# A nanobody interface with a streptococcal methyltransferase

The starting design is a nanobody that lies against a helix and the following loop and strand of its target, a Streptococcus ribosomal RNA small subunit methyltransferase (possibly one domain of it). All structures are computed, and every verdict on binding rests on prediction rather than measurement.

Target sequence: MVDYGSQVLLNSLEFNQGETLLDLGCGYGPLGISLAKVQGIKPTMVDINNRAIDLAKQNANKNGVDADIYQSNIYEKVTGTFDHVISNPPIRAGKQVVHAIISESINYLNVGGDLTIVIQKNKVPQVQKRKWKKFSEMLRF

Starting nanobody, numbered sequentially: QVQLQESGGGLVQAGGSLRLSCAASGNPFDLILMGWYRQAPGKEREFVAAIFDNGGALYADSVKGRFTISRDNAKNTVYLQMNSLKPEDTAVYYCASLARAYWGQGTQVTVSS

Folding the sequences together gives this model.
Amino acid sequence: MVDYGSQVLLNSLEFNQGETLLDLGCGYGPLGISLAKVQGIKPTMVDINNRAIDLAKQNANKNGVDADIYQSNIYEKVTGTFDHVISNPPIRAGKQVVHAIISESINYLNVGGDLTIVIQKNKVPQVQKRKWKKFSEMLRF
Amino acid sequence: QVQLQESGGGLVQAGGSLRLSCAASGNPFDLILMGWYRQAPGKEREFVAAIFDNGGALYADSVKGRFTISRDNAKNTVYLQMNSLKPEDTAVYYCASLARAYWGQGTQVTVSS
């Protein structure tokens, strides 16, 4: 059961085999686990909430997904660089969390890597009108 | 492929102003989120400001109220208006595409006291 923003991301993301992915603020794992299952990538998945991390690990195991899952306050414990950073932060996260996700992301991306972030509709529009037609497209940040 | 070219750097007295420009080319989706970073000698590169294609902007706390980021989508150009400059703002300023991690070559800003 994934929310609308996560479903848009899942339908729009295409990764090459062997590319690396950071699922930032993964929650119980809807993005990272779904992408691993559908596209065969091995995500790194982090969240500040230990209960969320416990659930994400359980869900990865239930779905037969190989993933690196651990607690981190945004990028605090993240090492290395990735081809893709994705995030669907909750509305309660606030502007400071969204700011950090965006402003620090380039330090965790390989050259030419992309940032994809879903911003809640009642704060900032996340997708241009044309791209919503199929809803297999999404904004990359 | 994204190409970014900064301009507008220079020497300015404390309290003065400069306006940086970043001419960008590339796939429109790769230019959705553009930004400025800076690196002072002996320090790590730090975030200054970023702007979405719709005009929404983000700022580092150290520059809020003094710097303004803007963009002209017709020209694919991003600007950083820097007012009330301090010696601590001395750095090489880099334009960046945050949606597709590319960097410009940098432009030097030197603020004398």

The binder's framework residues Tyr37, Phe47 and Trp103, with Leu58 and Tyr59 of CDR2, meet the target helix from His99 to Ile106. CDR3 forms backbone hydrogen bonds with target Gly112, Gly113 and Leu115. Each design below alters the template, meaning the best design so far.

## The helix face and adjoining strand

The first substitution, p.Leu58Tyr, replaces a leucine resting against target His99 and Ile102. The predicted affinity trails far behind the template's. No reliable pose emerges, perhaps because the rigid ring fits poorly against the helix.

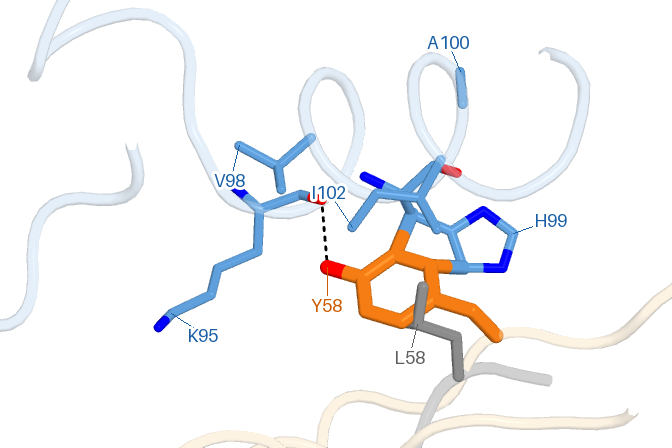
The p.Leu58Tyr substitution beside target His99 and Ile102, with the old side chain gray, the new one orange and target residues blue. In every panel, a dashed line is a polar contact in that particular model; a bond that most other predictions lack is treated as absent in the text.

In CDR3, p.Ala101Ser changes a residue that contacts target Ile106 and Leu109 while its backbone bonds to Gly112 and Gly113. In this binder, the substitution sharply reduces predicted binding. The pose is uncertain, but a hydroxyl plausibly suits this nonpolar niche badly.

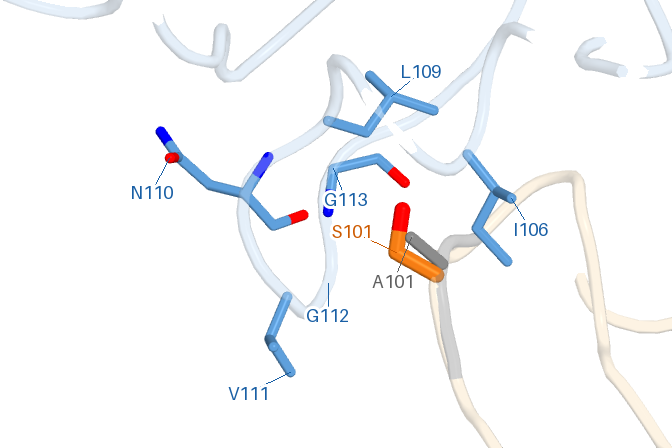
The p.Ala101Ser variant laid onto the template's pose, near target Ile106, Leu109 and Gly113.

Binder Leu98, also in CDR3, leans on target Ile102. Once p.Leu98Phe is introduced, the nanobody is modelled as a much weaker binder. It has no dependable placement, and the broader side chain may crowd the helix.

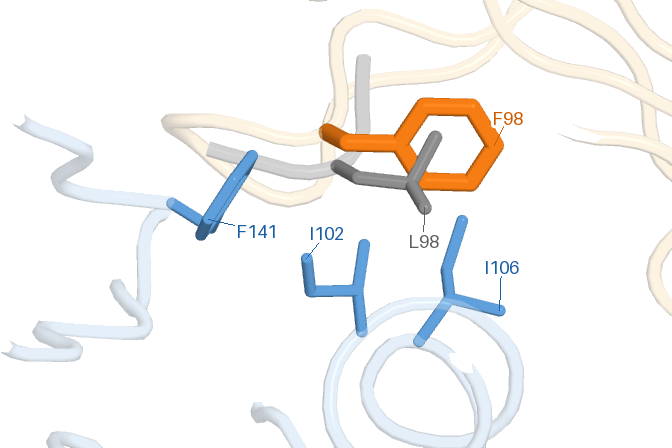
The p.Leu98Phe substitution with target Ile102, Ile106 and Phe141.

## CDR1 and the CDR3 backbone pairing

Binder Phe29, in CDR1, has no lasting contact with the target. With p.Phe29Pro in place, predicted binding falls steeply. No convincing pose results, and the contacts offer no explanation, although proline could distort the loop.

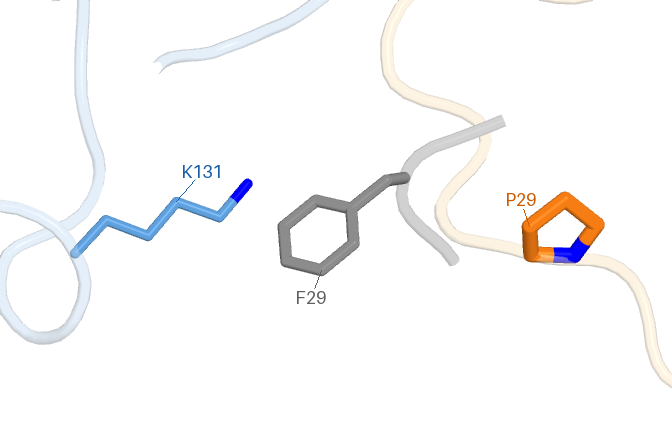
The p.Phe29Pro variant laid onto the template's pose, with target Lys131.

The substitution p.Ala99Tyr enlarges a CDR3 residue that touches target Phe141 and pairs, backbone to backbone, with Leu115. The computed affinity is below the template's. The complex is not reliably placed, and the ring may be too bulky beside the paired backbones.

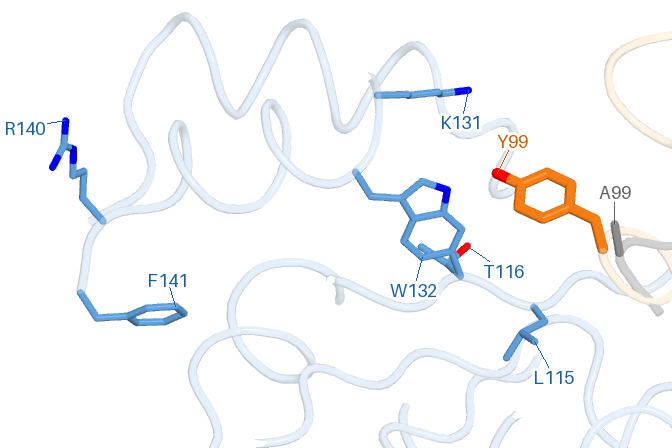
The p.Ala99Tyr substitution among target Leu115, Trp132 and Phe141.

The next design, p.Phe29Asp, puts a charge in place of the noncontacting CDR1 phenylalanine. The substitution boosts predicted binding, and this design becomes the template. The aspartate makes no consistent target contact either, so any benefit is probably indirect, perhaps through loop conformation or overall charge.

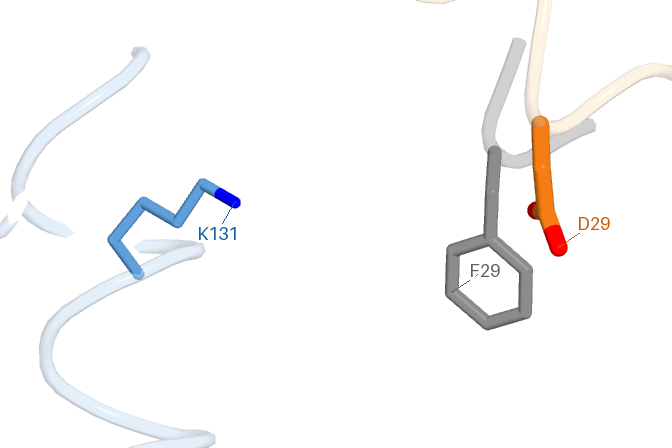
The p.Phe29Asp substitution with target Lys131.

Binder Ala101 again fits against target Ile106 and Leu109 and bonds to the two glycines. Once p.Ala101Tyr is introduced, the design is expected to bind far more weakly. Its pose is unresolved. Taken with the serine result, this suggests a site that accepts neither added polarity nor bulk.

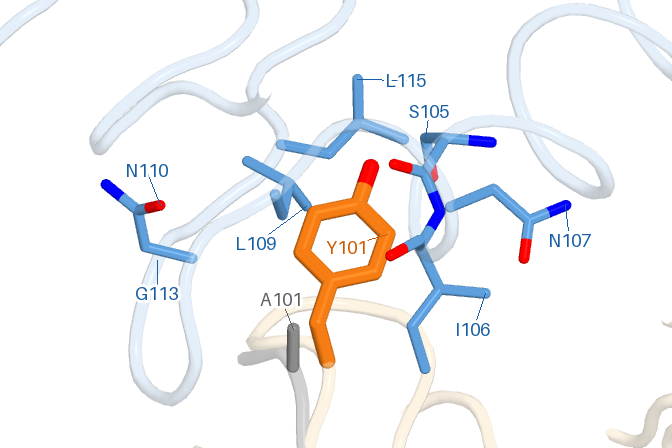
The p.Ala101Tyr variant laid onto the template's pose, near target Ile106, Leu109 and Leu115.

In this template, binder Leu98 only grazes target Ile102 and Ser103. With p.Leu98Arg in place, modelled binding drops greatly. No trustworthy pose is found. Since phenylalanine also fares badly, the position may need a moderately sized aliphatic group, even when its contact is light.

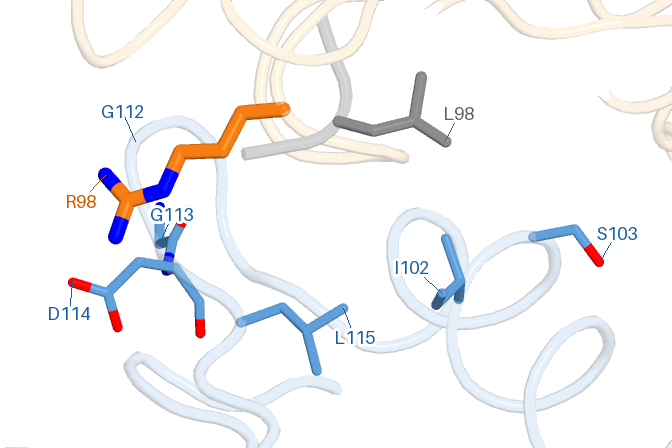
The p.Leu98Arg variant laid onto the template's pose, near target Ile102, Ser103 and Asp114.

## The margins of the interface

The substitution p.Phe52Leu shrinks a CDR2 residue that now lies against target Val124 and Val127. The predicted affinity falls well short of the template's. The pose becomes uncertain. Leucine may cover the valines less well, or give the binder's own loop less support.

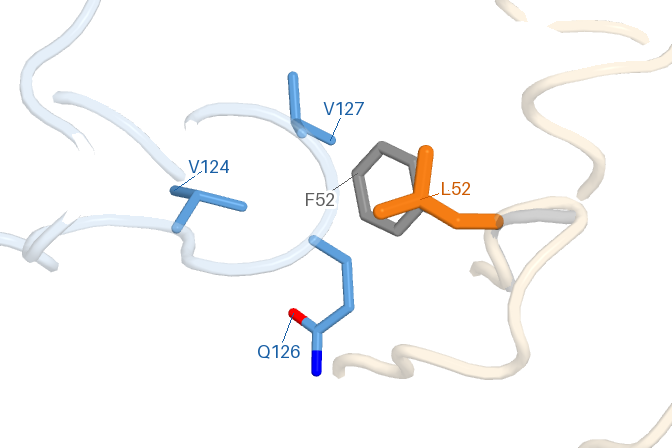
The p.Phe52Leu variant laid onto the template's pose, near target Val124 and Val127.

Binder Tyr102, in CDR3, covers target Val111 and Gly112. In this binder, p.Tyr102Val greatly reduces computed binding. There is no firm pose, but a short, branched side chain probably cannot replace a flat ring over this loop.

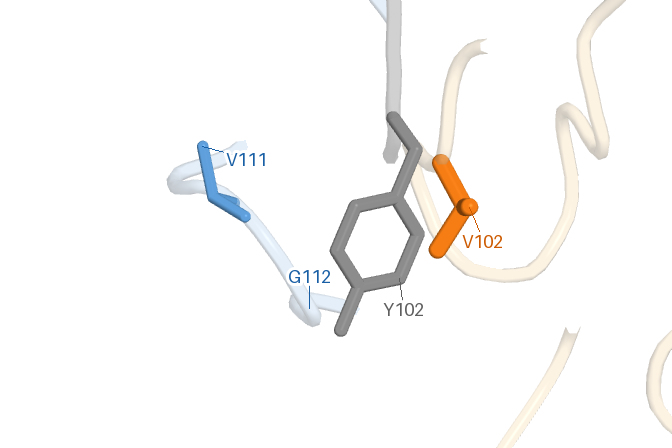
The p.Tyr102Val substitution beside target Val111 and Gly112.

Binder Ile32, in CDR1, makes no persistent target contact. Once p.Ile32Ser is introduced, the nanobody is predicted to bind more tightly, and the substitution joins the template. The serine also stays clear of the target. Elsewhere, binder Phe47 regains contact with target His99, and Leu58 with Ile102, while Phe52 exchanges Val127 for Ile119. The smaller residue may let the binder settle better against the helix.

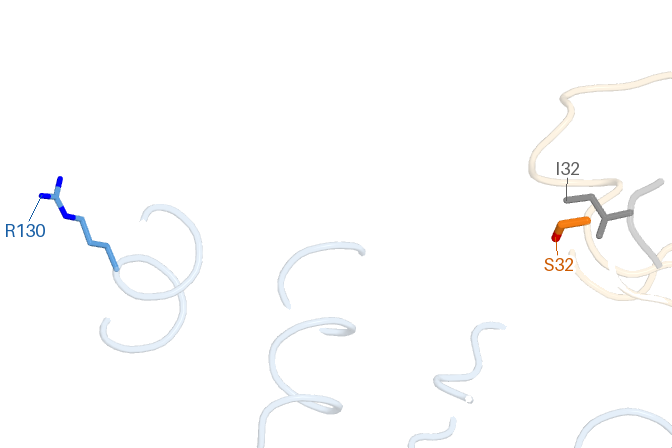
The p.Ile32Ser substitution with target Arg130.

## CDR2 against the helix

On the updated template, p.Leu58Tyr again replaces the leucine lying on target His99 and Ile102. With it in place, predicted binding falls sharply. The tyrosine merely brushes both residues, and binder Leu98 trades target Ile102 for Ile106. The larger ring apparently cannot reproduce leucine's fit.

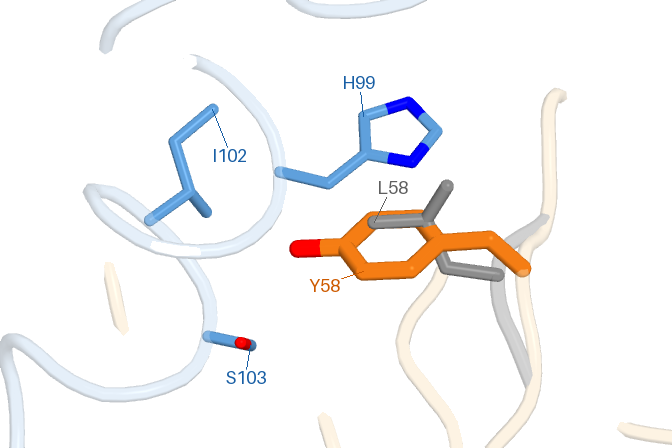
The p.Leu58Tyr substitution near target His99 and Ile102, with the old binder laid onto the new pose.

The substitution p.Leu58Ser puts a small polar group at the same contact with His99 and Ile102. The expected affinity trails the template's. Serine hydrogen-bonds to target His99, but the binder shifts. Its Ala99 reaches target Trp132, while Tyr59 loses its backbone bond to His99, Leu98 leaves Ile102 and Phe52 leaves Ile119. The new bond seems not to repay the lost packing.

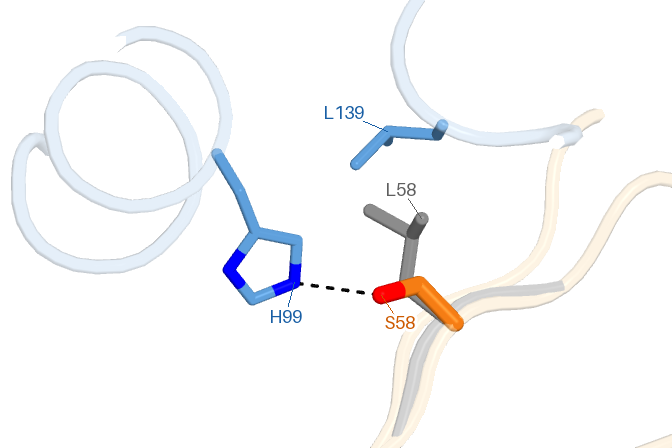
The p.Leu58Ser substitution with target His99 and Leu139, the old binder laid onto the new pose.

## CDR3 along the target strand

Binder Ala99 now engages the target through its backbone bond to Leu115. In this binder, p.Ala99Leu strengthens predicted binding, and the substitution is carried forward. The bond persists as the pose shifts and binder Phe52 leaves target Ile119. Leucine gains no stable packing partner, so the contacts do not explain the result. It may favor an extended backbone without tyrosine's bulk.

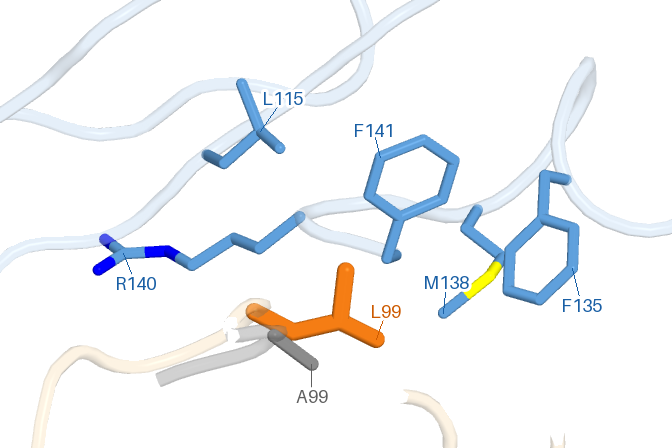
The p.Ala99Leu substitution near target Leu115, Phe135 and Phe141, with the old binder laid onto the new pose.

The substitution p.Leu99Ser alters that same residue, still paired with target Leu115. Once it is introduced, the design becomes a far weaker binder in the model. Serine only skims target Gly113, Asp114 and Leu115, and the backbone bond is lost. The pose moves, and binder Ala101 loses Ile106. A nonpolar side chain here may help keep CDR3 aligned.

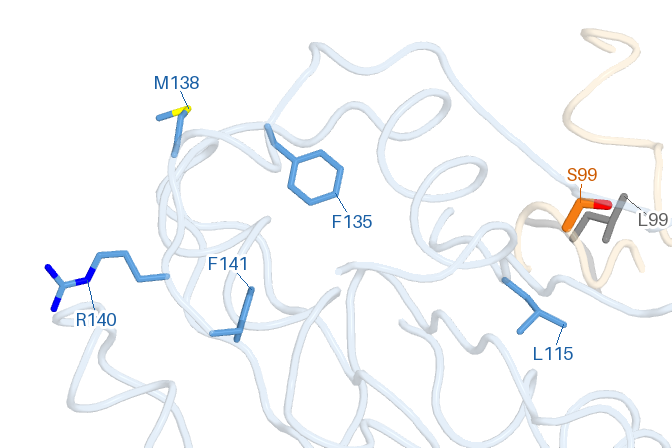
The p.Leu99Ser substitution near target Leu115, Phe135 and Phe141.

## What the target asks of a binder

The best design combines p.Phe29Asp, p.Ile32Ser and p.Ala99Leu. It is predicted to bind far better than the starting nanobody, with a confidently modelled interface.

Final sequence: QVQLQESGGGLVQAGGSLRLSCAASGNPDDLSLMGWYRQAPGKEREFVAAIFDNGGALYADSVKGRFTISRDNAKNTVYLQMNSLKPEDTAVYYCASLLRAYWGQGTQVTVSS

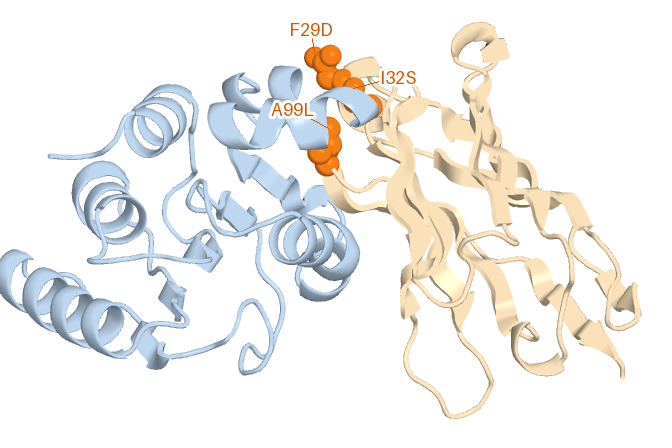
The final complex, with the target pale blue, the binder pale orange and side chains that differ from the start as orange spheres.

The predictions favor a binder that covers the target helix and pairs with the neighboring strand. On the helix, binder Tyr37, Phe47 and Trp103 supply aromatic packing, Tyr37 and Tyr59 add hydrogen bonds, and Leu58 fits against target His99 and Ile102. Along the loop and strand, binder Leu99 and Ala101 provide backbone bonds, while Arg100 forms a salt bridge with target Asp114. The framework residues, Tyr59 and Arg100 are never varied, so their roles are inferred from structure alone.

Among the residues tried, the predictions prefer leucine at binder positions 58, 98 and 99, the small nonpolar alanine at 101, and aromatic rings at 52 and 102, although Phe52 and Leu98 hold no regular contact in the final complex. Away from the contact surface, they favor aspartate at 29 and serine at 32. They argue against proline at 29, against smaller aliphatic groups at 52 and 102, and against aromatic or polar replacements at 58, 98, 99 and 101.